# A nanobody against a Nitrososphaerota PRC-barrel protein

The target was a PRC-barrel domain-containing protein from Nitrososphaerota.

Target sequence: MDWKEISNSKKVVRASDQRLCGNVFAEYNENIIVIQGVEIKSREYMIPKSKVDHYDGKEVYLSIPYDKLSEFDF

Starting nanobody, numbered sequentially: QVQLQESGGGTVQPGGSLKLSCSAAPEPGTSIRAMGWFRQAPGQEREFVAGIQWRTDKTYYADSVKGRFTISRDNAMNAVYLQMNSVKAEDTAVYYCAANVNHNIPFFSELYDYWGQGTQVTVSS

Structure prediction before any mutation:
């Protein structure tokens, strides 16, 4: 998985239930930083790479459902 | 708007110590979410040194400074400090204070909204 391309292109991230989580901003250690929203309203998540299910060449899909995203709030 | 002013830079011998200070003056209604220190040596990109998340007081450090540098903040206010101990020649750089009002993440320079003018730290024998 090419995390440099994915983060440089700010690829969309979806939960296992396909709900929108935000965009890949960067890597940090064995995690990805996902940012949802803009400016003051933004949410930032630090999601372990082990929670990424797959990348289809366009979007990143997590192995966790959207309602668990708050466990990774930064 | 947040105005930032660094102080405390100067020349220090290897193995010595130096303390940098940064005062922040946010406009009313502006809330700081993170503050950090970055540095830039000649011919190099600006790099993260240390940062603090305002909400949690959690601190973050670049691997190159862990155990030697300590970031702290003033409880009375919008000020941060960088205690630099056991300094090395590689620590020579211009040090910048930065403030983030849009993001809680303290270690990515591109997320910071406001920057100080920088203060020079020179480590020499």
């Amino acid at each position: 998985m090419d995390w440099k391309e994915i983060s440089n292109s700010k690829k969309v991230v979806r939960a296992s239930d396909q709900r929108l989580c935000g965009n890949v901003f960067a890597e940090y250690n064995e995690n990805i930083i996902v940012i949802q929203g803009v400016e003051i309203k933004s949410r930032e998540y630090m999601i372990p790479k082990s929670k990424v299910d797959h990348y289809d060449g366009k979007e990143v899909y997590l192995s966790i459902p959207y309602d668990k995203l708050s466990e990774f709030d930064f | 708007q947040v105005q930032l002013q660094e102080s405390g830079g100067g020349t220090v011998q290897p193995g010595g110590s130096l303390k940098l200070s940064c005062s922040a003056a946010p406009e009313p209604g502006t809330s700081i979410r993170a503050m950090g220190w970055f540095r830039q040596a000649p011919g190099q990109e600006r790099e993260f040194v240390a940062g603090i998340q305002w909400r949690t007081d959690k601190t973050y450090y670049a691997d190159s400074v862990k155990g030697r540098f300590t970031i702290s903040r003033d409880n009375a206010m919008n000020a941060v400090y960088l205690q630099m101990n056991s300094v090395k020649a590689e620590d020579t750089a211009v040090y910048y204070c930065a403030a983030n009002v849009n993001h809680n993440i303290p270690f990515f320079s591109e997320l910071y909204d406001y920057w100080g003018q920088g203060t020079q730290v020179t480590v020499s024998s």

All structures and binding effects described here were predicted by computation, and none was measured in an experiment.

## The three binder loops

The first candidate combined T30I, Q53S and D113N, and predicted binding moved upward. The starting design had no reliable placement on the target, whereas this one settled with Ser53 of CDR2 hydrogen-bonded to the backbone of target Phe74. Binder Ile30 and Asn113 made no lasting contact. A short hydroxyl side chain may have let CDR2 approach closely, although the swaps were not tested separately. All three were carried forward.

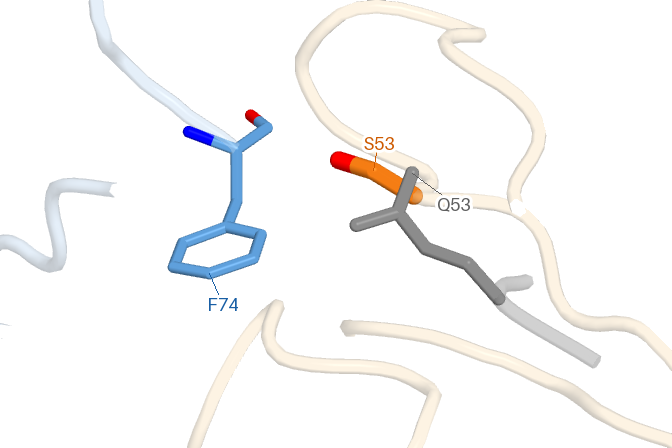
The Q53S swap beside target Phe74, with the old side chain gray, the new one orange and the target residue blue. These views use one predicted model apiece and draw its polar contacts as dashes; only those that persist from model to model count as bonds in the text.

The candidate with R33L, R55E and N102V was predicted to bind far less strongly than the best design so far. Binder Arg33 had grazed target Ile40, Asn102 had rested against target Glu39, and Arg55 had formed a salt bridge with target Asp73. The variant could not be placed reliably. Glutamate at position 55 removed a like-charge pairing with target Arg43, but plausibly created a costlier one with Asp73.

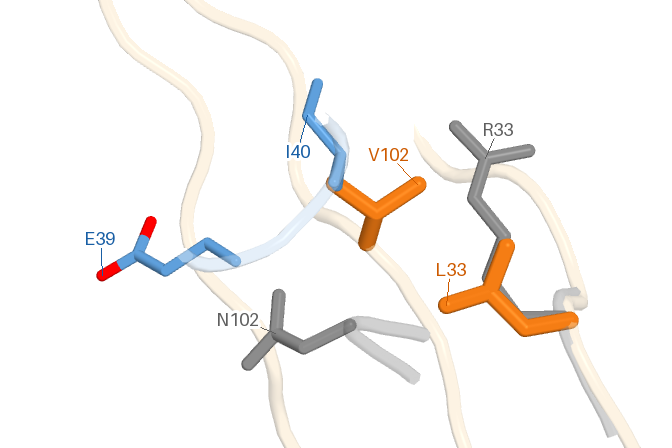
R33L and N102V, laid onto the earlier design's pose, with target Glu39 and Ile40.

## CDR3 and the target's strands

Together, I105V, F107G and F108R amounted to a large loss for predicted binding. The three original side chains had covered a mostly hydrophobic target surface that included Phe25, Tyr28, Ile33, Ile35, Met46 and Phe74. Shortening one, removing another and charging the third probably stripped away much of that cover, and no clear binding mode remained.

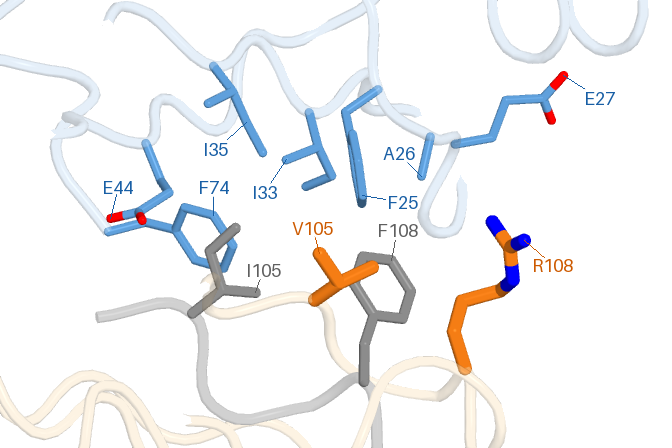
F108R and I105V with target Phe25, Ala26, Glu27, Ile33, Ile35, Glu44 and Phe74.

The expected effect of H103G, N104P and F108L was weaker binding. Binder His103 had hydrogen-bonded to target Ser42 and Glu44, and the backbone of Asn104 had also bonded to Glu44. Glycine has no side chain, proline has no backbone NH, and leucine offers less surface than phenylalanine. Any of these could explain why the complex became uncertain.

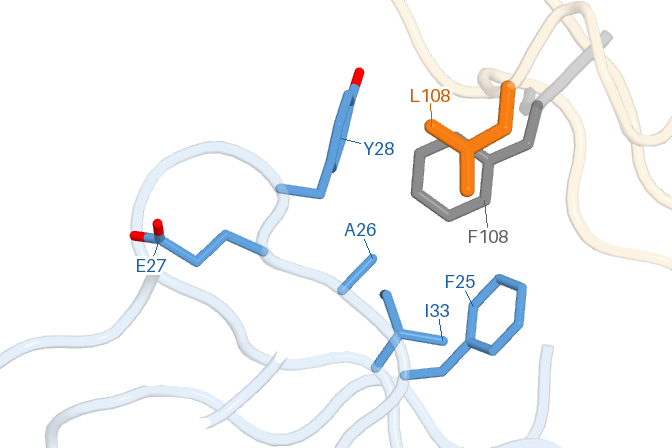
F108L with target Phe25, Ala26, Glu27, Tyr28 and Ile33.

With L111F alone, the binder was predicted to underperform the best design so far. Leu111 had lain against target Phe25, and its replacement left no dependable pose. Although two aromatic rings can pack well, this site may have lacked room for a larger, stiffer group.

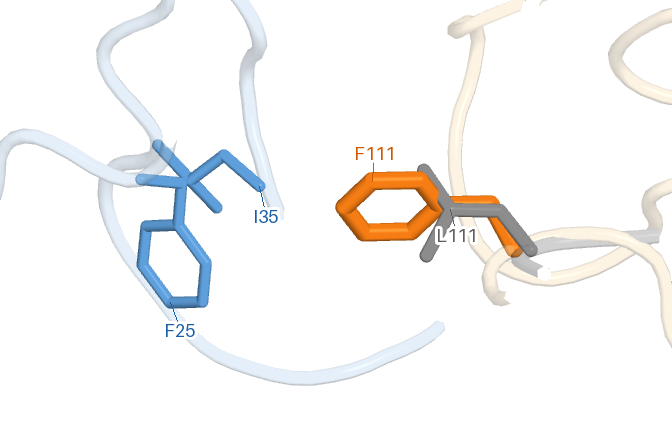
L111F with target Phe25 and Ile35.

For N102A with F108R, the direction of predicted binding was downward. Binder Asn102 had touched target Glu39, while Phe108 had packed against target Phe25, Ala26, Tyr28 and Ile33. The candidate found no settled position, perhaps because arginine is costly to bury against such nonpolar neighbours.

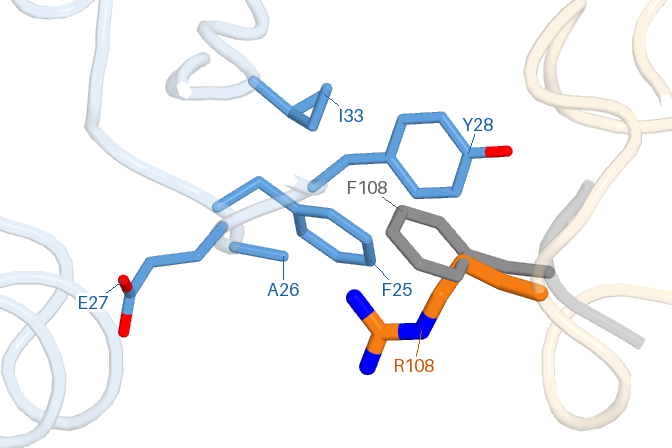
F108R with target Phe25, Ala26, Glu27, Tyr28 and Ile33.

The F108A candidate was modelled as binding much less strongly. This single swap isolated the binder's ring, whose removal was enough to leave the complex undefined. A methyl group presumably could not span the patch between target Phe25 and Tyr28.

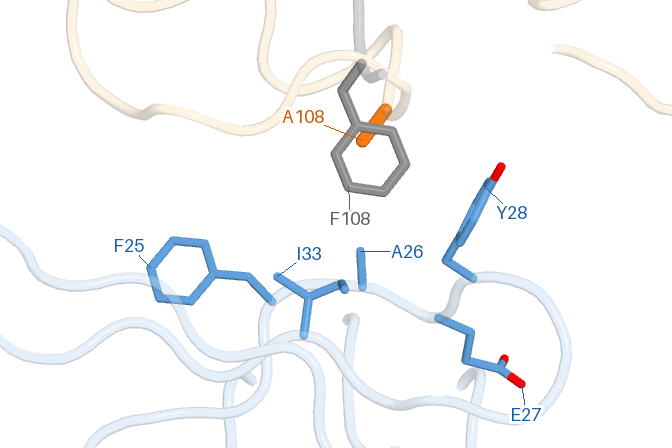
F108A with target Phe25, Ala26, Glu27, Tyr28 and Ile33.

The pair N102L and F107W counted as a heavy loss for computed binding. Binder Phe107 had fitted among target Tyr28, Ile33, Met46 and Phe74, where tryptophan may have been too bulky. Leucine at position 102 also replaced a polar neighbour of target Glu39 with a nonpolar one. No trustworthy pose emerged, and the two effects could not be separated.

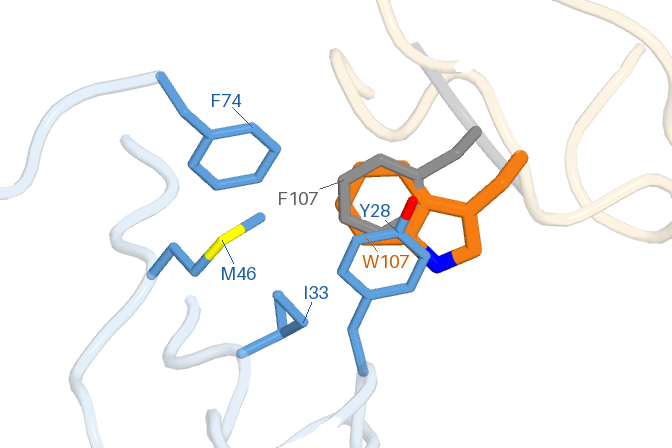
F107W with target Tyr28, Ile33, Met46 and Phe74.

## Around the end of the target chain

The predicted effect of R55L, K58E and Y60D was much weaker binding. Binder Arg55 had paired with the charge of target Asp73, Lys58 had bonded to that residue's backbone, and Tyr60 had packed against target Met46 and Phe74. The swaps removed two positive charges and added two negative ones beside an acidic stretch. Repulsion and lost packing probably explained the absence of a convincing pose.

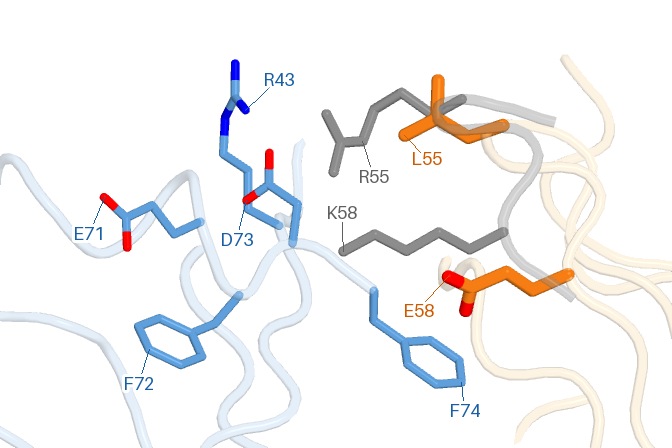
R55L and K58E with target Arg43, Glu71, Phe72, Asp73 and Phe74.

With N104L, I105L and F108R, predicted binding went down. Binder Asn104 had bonded through its backbone to target Glu44, and Ile105 had reached from target Ile33 and Ile35 to Phe74. The candidate could not be positioned with confidence. Losing the Phe108 ring was again a plausible cause, though the other swaps may have contributed.

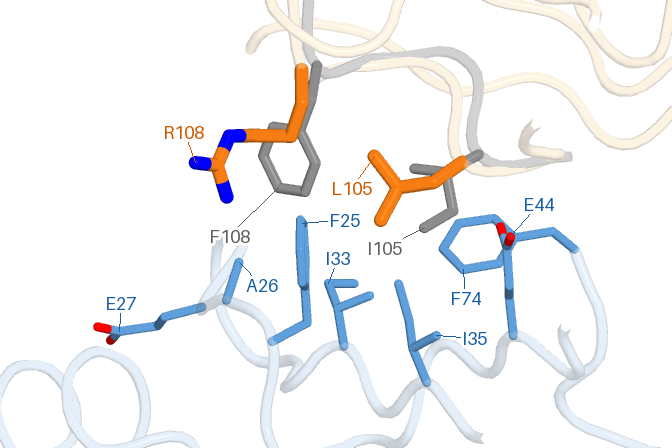
I105L and F108R with target Phe25, Ala26, Glu27, Ile33, Ile35, Glu44 and Phe74.

The single swap P106F moved computed binding downward. Phenylalanine touched target Phe74 as proline had, and binder Lys58 and Asn104 gained contacts nearby. However, binder Ser53 and Thr56 lost their hydrogen bonds to the Phe74 backbone. The larger residue seemed to preserve its own contact at the expense of those CDR2 bonds.

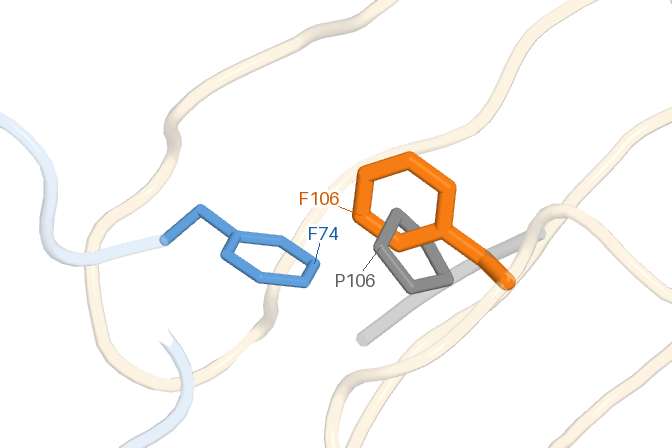
P106F with target Phe74.

## The target loop from Glu39 to Ser42

The H103Y candidate was predicted to bind more strongly. Histidine had hydrogen-bonded to target Ser42 and Glu44, whereas tyrosine packed against both and extended to target Ile35 and Glu39. Binder Asn102 gained a backbone-to-backbone hydrogen bond with target Ile40, and Arg55 traded some contact with target Asp73 and Phe74 for packing on Arg43. The broader fit apparently outweighed the lost bonds, and this became the best design so far.

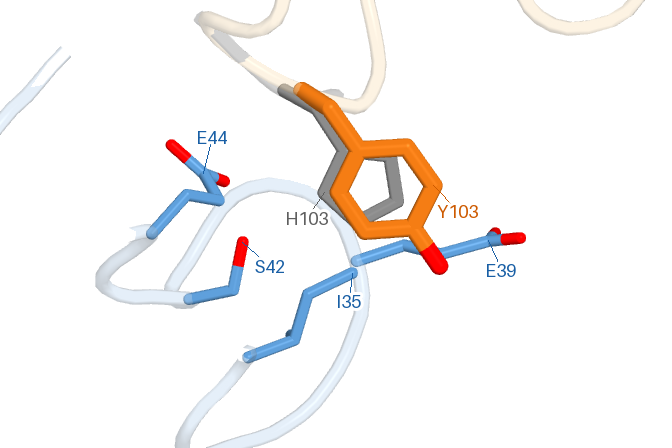
H103Y with target Ile35, Glu39, Ser42 and Glu44.

Taken together, S53Q, Y103F and S109P were a large loss for predicted binding, leaving no reliable pose. The first undid the serine that had bonded to target Phe74, and the second removed the hydroxyl from the ring beside target Glu39. Binder Ser109 had no persistent contact, but proline could have distorted CDR3. Which swap mattered most remained unresolved.

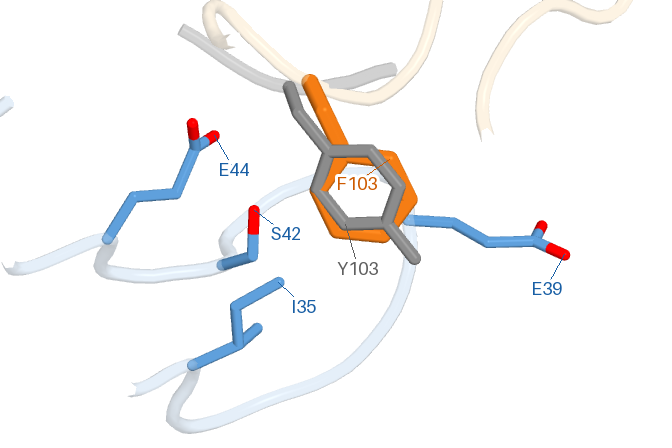
Y103F with target Ile35, Glu39, Ser42 and Glu44.

## The middle of CDR3

The expected effect of N102G, I105L and F108Y was that binding became neither clearly stronger nor weaker. Binder Gly102 kept the bond to target Ile40, which required only backbone atoms. Leu105 exchanged target Ile33 for Phe25, and Tyr108 retained packing only on Phe25. Similar side chains thus seemed tolerable in this combination, but the swaps were not kept.

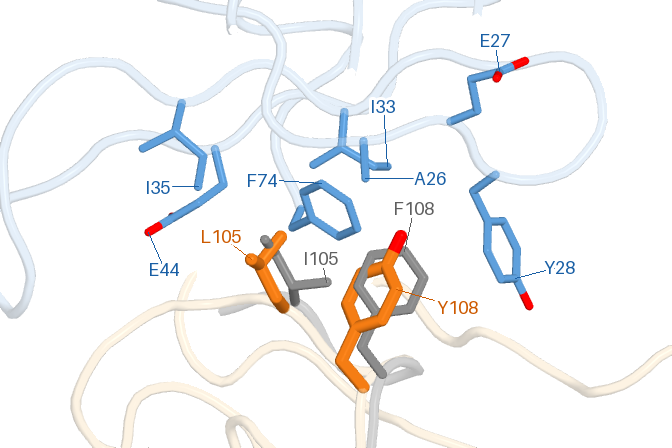
I105L and F108Y with target Ala26, Glu27, Tyr28, Ile33, Ile35, Glu44 and Phe74.

With F107L and S109E included, the binder was predicted to outbind the best design so far. Leu107 still met target Tyr28 and Phe74 but no longer reached Ile33 or Met46, and binder Ile105 also lost target Ile33. Glu109, like the serine before it, had no steady partner. The contacts did not explain the gain, and neither swap could be credited alone. Both were carried forward.

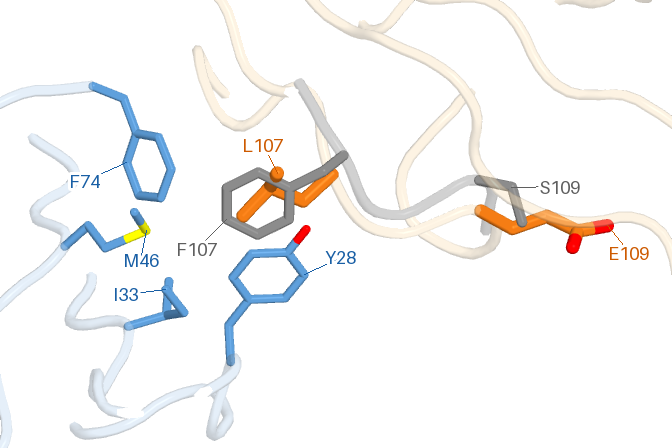
F107L and S109E with target Tyr28, Ile33, Met46 and Phe74.

For Y103G, I105L and L107F, predicted binding fell steeply. Binder Leu105 and Phe107 still packed against the hydrophobic surface, but Gly103 only brushed target Glu44, and Asn102 lost its contacts with target Glu39 and Ile40. Because Leu105 and Phe107 had been tolerated together earlier, removal of the tyrosine was the likeliest cause.

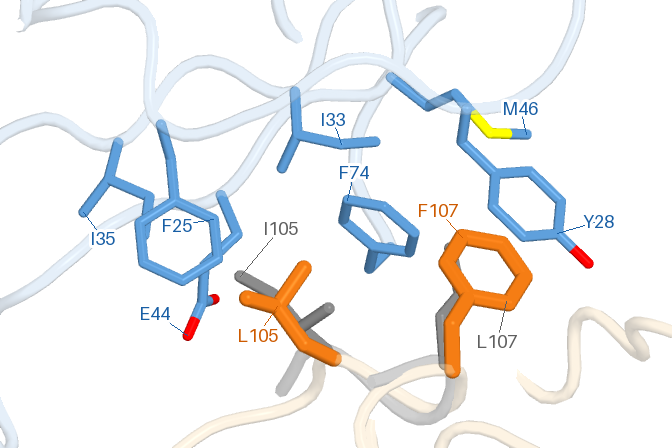
I105L and L107F with target Phe25, Tyr28, Ile33, Ile35, Glu44, Met46 and Phe74.

## The interface as a whole

The best design overall carried T30I, Q53S, H103Y, F107L, S109E and D113N. It was predicted to bind far better than the start, with moderate confidence in the modelled interface.

Final sequence: QVQLQESGGGTVQPGGSLKLSCSAAPEPGISIRAMGWFRQAPGQEREFVAGISWRTDKTYYADSVKGRFTISRDNAMNAVYLQMNSVKAEDTAVYYCAANVNYNIPLFEELYNYWGQGTQVTVSS

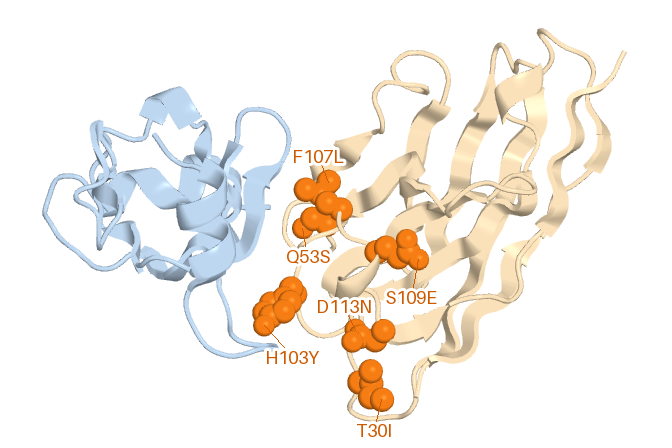
The final complex, with the target pale blue, the binder pale orange and the side chains that differ from the start as orange spheres.

The predictions favored a CDR3 that laid suitably sized nonpolar groups across the target's strands. Binder position 108 called for an aromatic ring near target Phe25, and position 103 did best with tyrosine. Position 105 accepted isoleucine or, in one combination, leucine. Position 107 accepted phenylalanine and fared better as leucine when accompanied by Glu109. Proline at 106 and leucine at 111 were each preferred to phenylalanine.

Polar contacts bordered this core in the favored design. Binder Ser53 and Thr56 bonded to the backbone of target Phe74, Tyr60 packed against that residue, and Arg55 and Lys58 engaged target Asp73. Binder Arg33 formed a salt bridge with target Glu44, while the backbone of Asn102 paired with target Ile40.

The predictions disfavored candidates that removed the ring at binder position 103 or 108, added bulk at 106, 107 or 111, or made CDR2 acidic opposite the acidic end of the target, although several of these lessons rested on combined swaps.